Interface review of a minibinder against a bacterial DUF1376 domain-containing protein

Target sequence: MAKTPHIDIWMPLLIGDFRRDTYDMSPECGWMYLQLLIALWQNDGQISSAEDDLANICRATRAQWDRNKMKLSRLFYVGQGFWMHNGVREQLERAKRVSEARRVAGKISSEKRWGKKPDLRVIK

Starting binder, 66 residues: MTLKEILKKLVSLTAKEAKKFIKENKDKIPKDDLSIVRTIAEFMEKNPPKVSIKVDDKFIYFKISN

All structures and effects described here come from computation, not from experiment.

Mutant 1. K46Q/I60L is predicted to bind more strongly than the starting binder. In the binder loop after helix 3, Q46 keeps the lysine's contact with target W31 and adds a backbone hydrogen bond to target R59. Removing a positive charge near that arginine may help. On strand 2, L60 behaves like the isoleucine, pairing its backbone with target L13 and resting against I15. Neither swap is tested alone, and both go into the template, the best design so far.

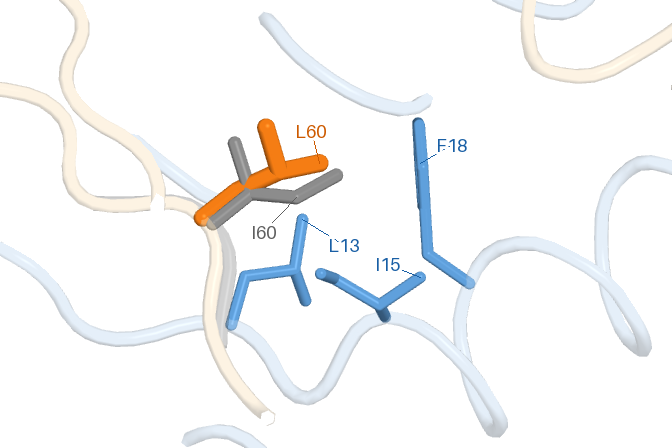
Binder swap I60L beside target L13, I15 and F18, with the old side chain gray, the new one orange and target residues blue. Dashes in these pictures mark polar contacts in a single prediction; only those that persist from model to model count as bonds in the text.

Mutant 2. The computed consequence of L7Y/P48R is greatly weakened binding. L7, in binder helix 1, lies against target I15, which the larger tyrosine only grazes. R48 loses the proline's faint contact with target R59 and finds no lasting partner. Binder S35 and E42 also lose contact with target Y23 and P27, respectively, suggesting that the disturbance reaches helix 3.

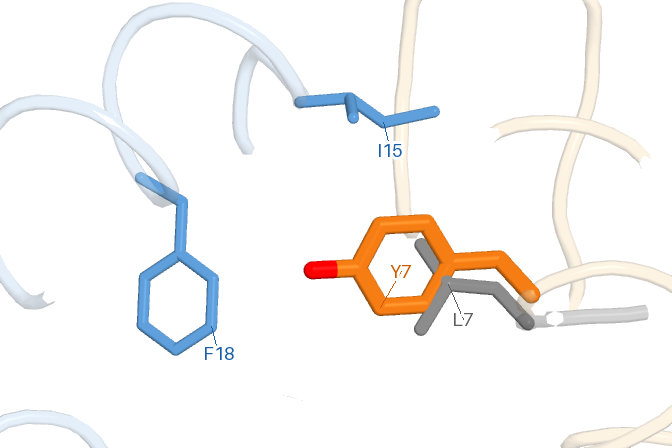
Binder swap L7Y with target I15 and F18.

Mutant 3. Predicted binding after F59Y is on par with that of the template. Either ring at this position on binder strand 2 covers target P12, L13 and L14. The added hydroxyl appears to be tolerated without contributing, and the template keeps F59.

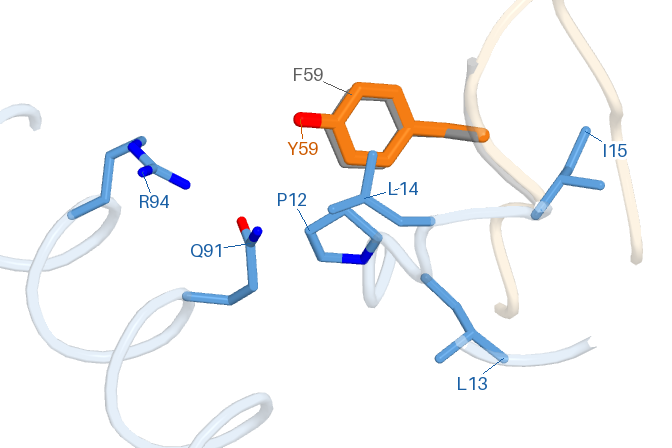
Binder swap F59Y with target P12 to I15, Q91 and R94.

Mutant 4. The Q46Y/F59V variant, modelled with the target, appears to be a weaker binder. Y46 still meets target W31, but the backbone hydrogen bond to target R59 is gone. V59 reaches target P12 and L13 and falls short of L14, as might be expected when a small branched side chain replaces a ring. Either loss could be responsible.

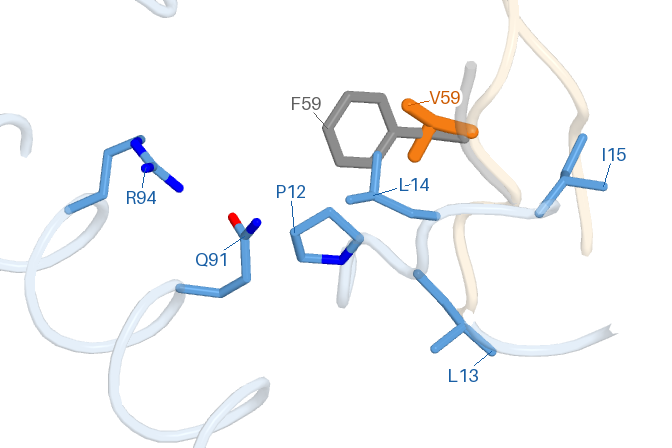
Binder swap F59V with target P12 to I15, Q91 and R94.

Mutant 5. S35V is predicted to bind more weakly than the template. S35, in binder helix 3, hydrogen bonds to the backbone of target T22 and M25. Valine keeps the contact with target Y23 but has no hydroxyl to make those bonds. As this is a single swap, it is good evidence that the serine's polar tip matters.

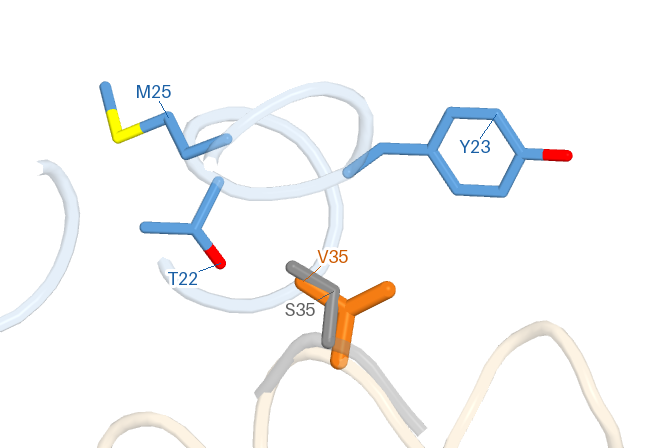
Binder swap S35V with target T22, Y23 and M25.

Mutant 6. The modelled effect of S35E/Q46W is much weaker binding. E35 gives up the serine's hydrogen bonds and its contact with target Y23, merely brushing M25 and P27. Glutamate is longer and cannot donate to a backbone carbonyl, so polarity alone is probably not enough here. W46 stays against target W31 without the bond to R59, while binder E42 loses contact with W31.

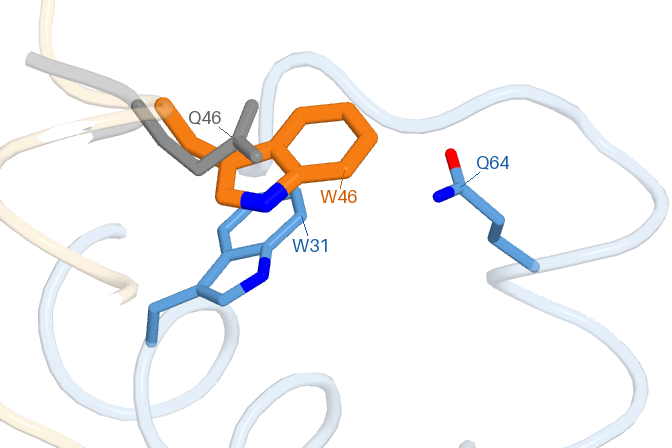
Binder swap Q46W with target W31 and Q64.

Mutant 7. Predicted binding after Q46H/F62W is worse than that of the template. Like the other rings tried at binder position 46, histidine keeps target W31 and loses the bond to R59. On strand 2, W62 retains the backbone pairing with target M11 and the nonpolar contacts with M11, L13 and L34, and extends to I38. Binder D32 gains a backbone hydrogen bond to target R19, but binder K50 comes close to the like-charged target R59. The added contacts apparently do not cover these costs.

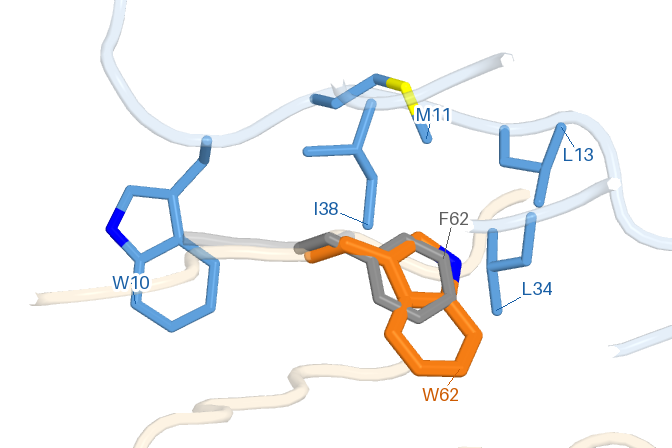
Binder swap F62W with target W10, M11, L13, L34 and I38.

Mutant 8. In the modelled complex, T39S/F59Y seems no different from the template as a binder. Without the threonine methyl, S39 in helix 3 keeps target G30 but loses F18, which binder I40 now touches instead. Y59 holds its usual contacts and this time hydrogen bonds to target R94. The changes may offset one another or each be minor, and neither swap is kept.

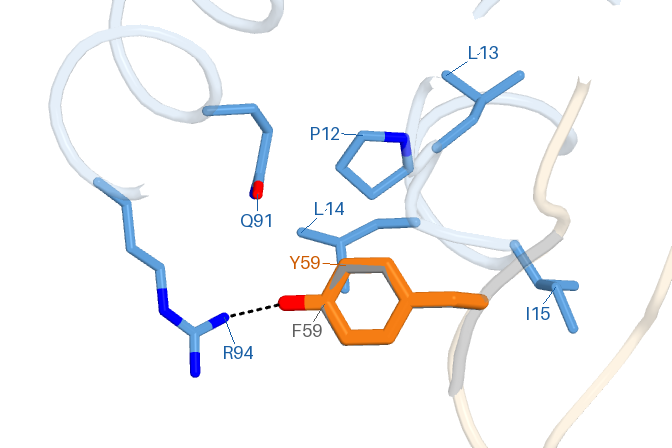
Binder swap F59Y with target P12 to I15, Q91 and R94.

Mutant 9. L7N/N47Q is predicted to bind far more weakly than the template. The small, polar N7 has no stable contact with the target, giving up the leucine's hold on I15. In the binder loop, Q47 preserves the hydrogen bonds to target Q35 and R59, which makes position 7 the likelier cause. Binder S35 also loses its bond to target M25. New contacts from binder D32, E42 and L60, to target R19, W31 and F18 respectively, do not compensate.

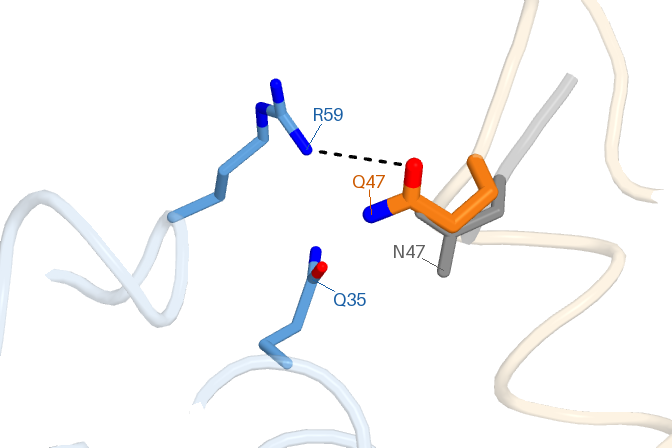
Binder swap N47Q with target Q35 and R59.

Mutant 10. The computed consequence of I36L/N47H is weakened binding. L36, in binder helix 3, lies against target F18 and R19 just as isoleucine does. H47 bonds to and rests against target Q35 but no longer bonds to R59. That is the visible loss, although a poorer fit of the leucine cannot be excluded.

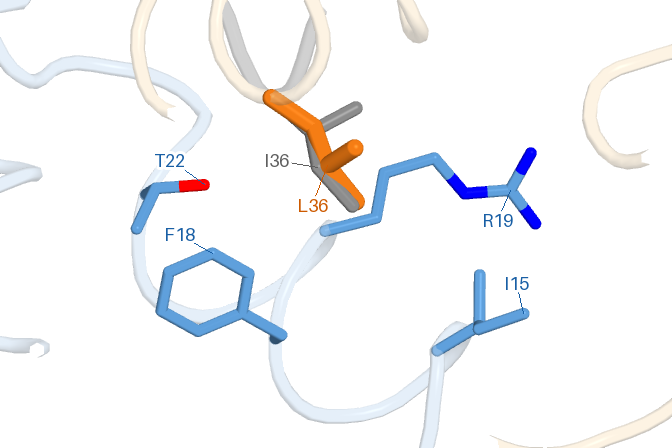
Binder swap I36L with target I15, F18, R19 and T22.

Mutant 11. Binding after D33Q/F59I is expected to be worse than that of the template. D33, in binder helix 3, forms a salt bridge with target R19, whereas the neutral glutamine hardly reaches it. Binder D32 gains a backbone hydrogen bond to R19, but binder S35 loses its hold on target T22, Y23 and M25. I59 still covers target P12, L13 and L14, so the contacts point toward the lost charge, without isolating it.

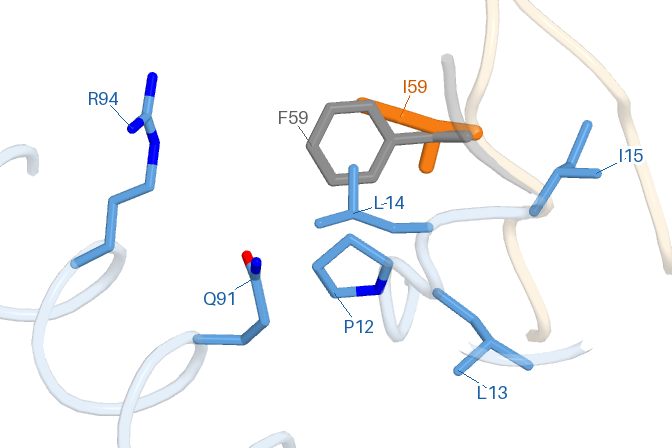
Binder swap F59I with target P12 to I15, Q91 and R94.

Mutant 12. Modelled with the target, R38L/V55F looks like a weaker binder. In binder helix 3, L38 only skims target P27, against which the arginine rests. On strand 1, F55 loses the valine's slight contact with target I15, and binder L3 and L7 lose I15 too. The bulky ring may be pushing helix 1 out of place.

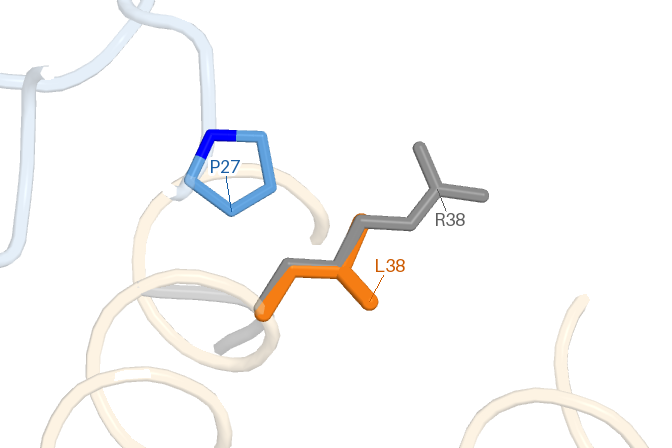
Binder swap R38L with target P27, as modelled alongside V55F.

Mutant 13. R38L alone is predicted to bind about as strongly as the template. Here leucine keeps the contact with target P27, so the arginine's charge seems dispensable. This implicates V55F, alone or in combination, in the previous result. The template retains R38.

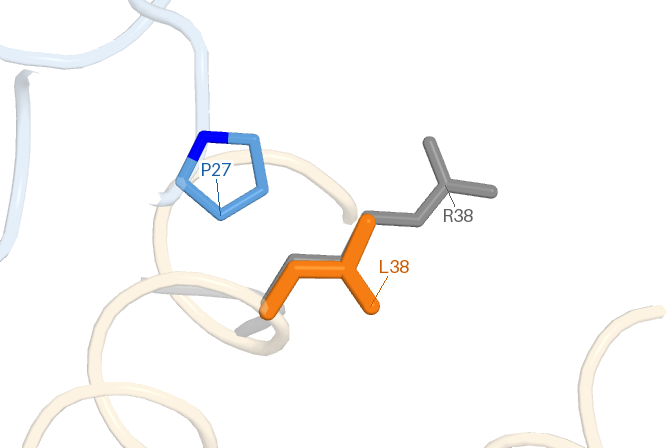
Binder swap R38L, on its own, with target P27.

Mutant 14. The modelled effect of I36Q is sharply weakened binding. Glutamine still touches target F18 and R19, and the only contact lost is between binder S35 and target Y23, which hardly explains so large a drop. A plausible cause is the cost of burying a polar amide beside the F18 ring.

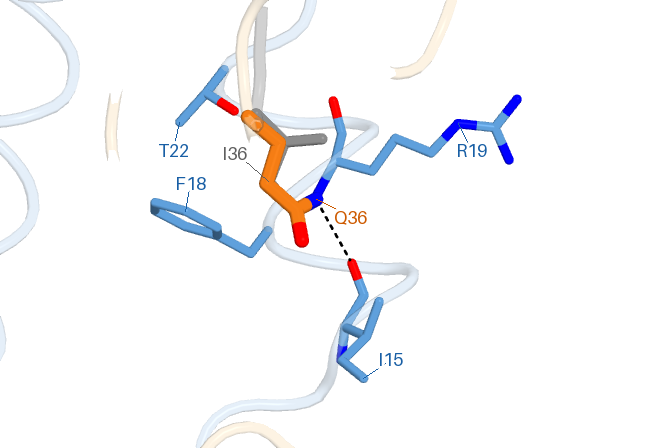
Binder swap I36Q with target I15, F18, R19 and T22.

Mutant 15. Predicted binding after I36A is better than that of the template. Alanine keeps target F18 and lets go of R19. Around it, binder I40 and L60 both gain contact with F18, and L60 trades target I15 for L13. A smaller nonpolar side chain may let the binder settle more closely around the F18 ring. I36A joins K46Q/I60L in the template.

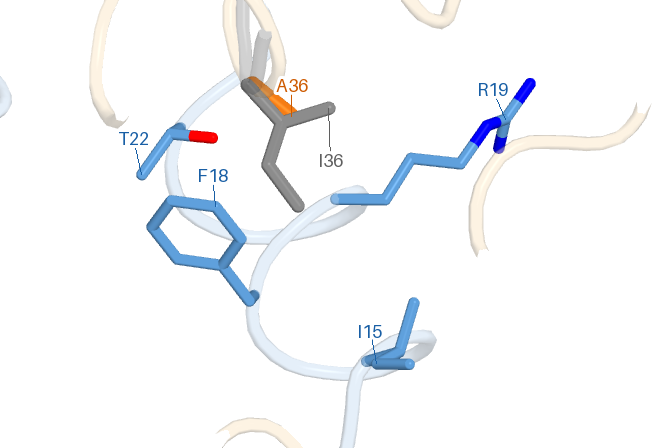
Binder swap I36A with target I15, F18, R19 and T22.

Mutant 16. The A36V/F43V variant, modelled in complex, appears to be a stronger binder. V36 regains target R19 while keeping F18. Further along helix 3, V43 holds target W31 and L34 but gives up the phenylalanine's reach to Q35 and I38. Binder Q46 now hydrogen bonds to W31, and binder P49 settles against target W31 and R59, perhaps because the smaller residue lets the loop close in. Binder I40, E42 and L60 lose target F18, W31 and L13, respectively. The credit cannot be divided between the swaps, and both enter the template.

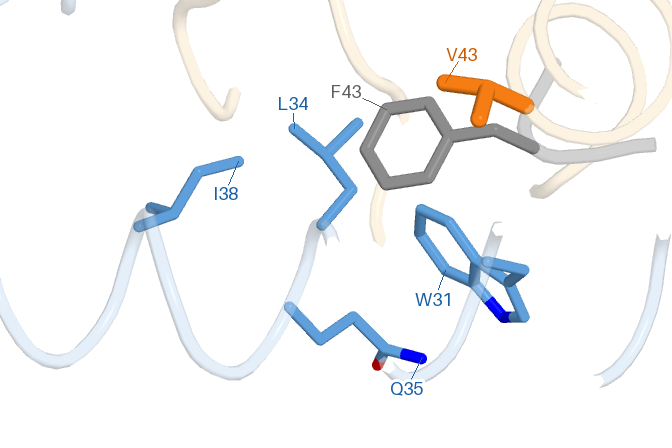
Binder swap F43V with target W31, L34, Q35 and I38.

Mutant 17. F59V/F62E is predicted to bind far more weakly than the template. The complex cannot be placed reliably, so the new contacts are unknown. The swaps remove the strand 2 rings that cover target P12, L13 and L14 (F59) and target M11, L13 and L34 (F62). F59V still gives a defined complex in mutant 4, so a charge at the nonpolar site of F62 is the main suspect.

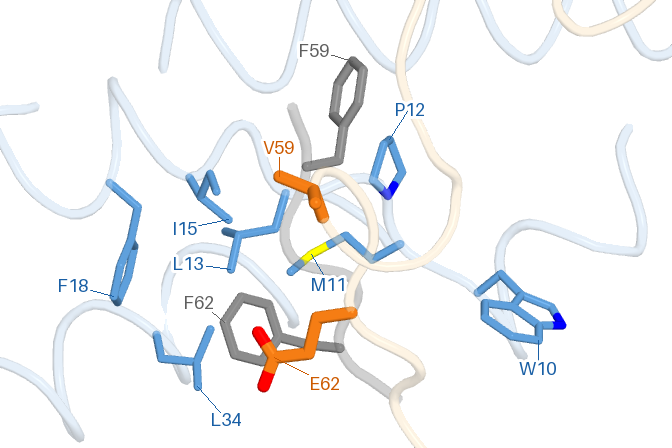
Binder swaps F59V/F62E with target W10 to L13, I15, F18 and L34.

Mutant 18. The computed consequence of L7F is greatly weakened binding. F7 makes no lasting target contact, so the leucine's contact with I15 is lost. Binder L3 also leaves target R19, and binder S35 loses its bonds to the backbone of target T22 and M25. A different S35 bond to T22 and a contact between binder E42 and target W31 do not make up for this. Together with the tyrosine and asparagine results, this suggests that position 7 needs leucine's shape as well as its nonpolar character.

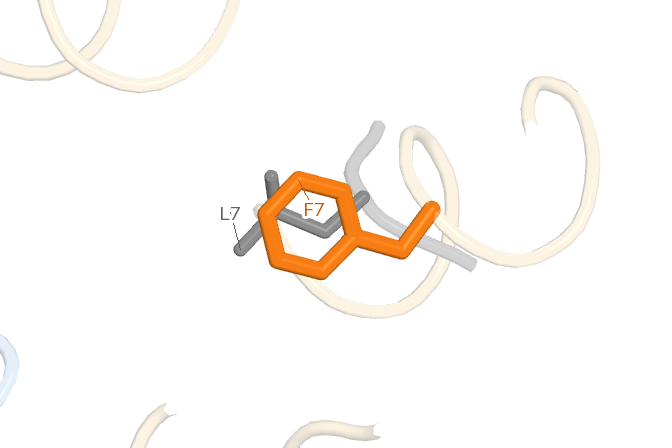
Binder swap L7F, with the old binder laid onto the new pose and no target residue close enough to draw.

The best design overall is mutant 16, which carries I36V/F43V/K46Q/I60L relative to the start. It is predicted to bind far better than the starting binder, and its interface is modelled with confidence.

Final sequence: MTLKEILKKLVSLTAKEAKKFIKENKDKIPKDDLSVVRTIAEVMEQNPPKVSIKVDDKFLYFKISN

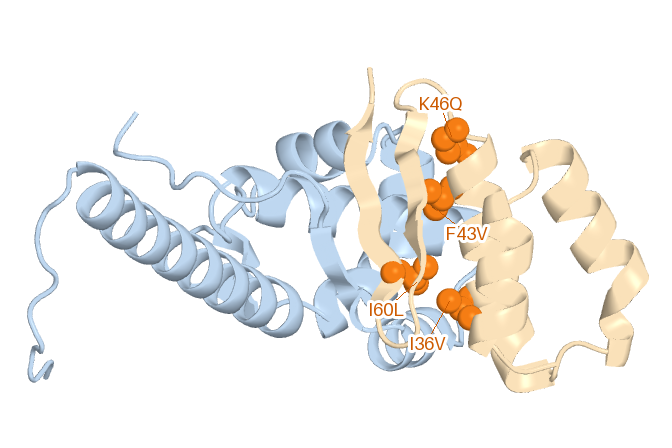
The final complex, with the target pale blue, the binder pale orange and the side chains that differ from the start as orange spheres.

Against this target, the predictions favor a binder strand that pairs with the exposed backbone, through binder K58, L60 and F62 to target I15, L13 and M11. The strand's side chains should cover the nonpolar surface alongside, with phenylalanine or tyrosine at binder position 59 and a nonpolar residue, so far phenylalanine, at 62. In helix 1, they favor L7 against target I15, since every mutant replacing it fares far worse.

In helix 3, the predictions favor an acid at position 33 facing target R19, serine at 35 for the backbone around target T22 to M25, and a small nonpolar residue at 36 against target F18. Positions 38 and 39 look more tolerant. Around target W31, the preferred arrangement is V43 with Q46 and P49, although none of these is tested alone.

The models argue against aromatic or polar residues at binder position 7, losing the hydroxyl at 35, and glutamine at 36. Less firmly, because the evidence comes from paired swaps, they disfavor rings at 46 or 55, histidine at 47, small branched residues at 59 and a charge at 62. Added bulk never improves predicted binding in these mutants, so a close fit looks more promising than a larger side chain.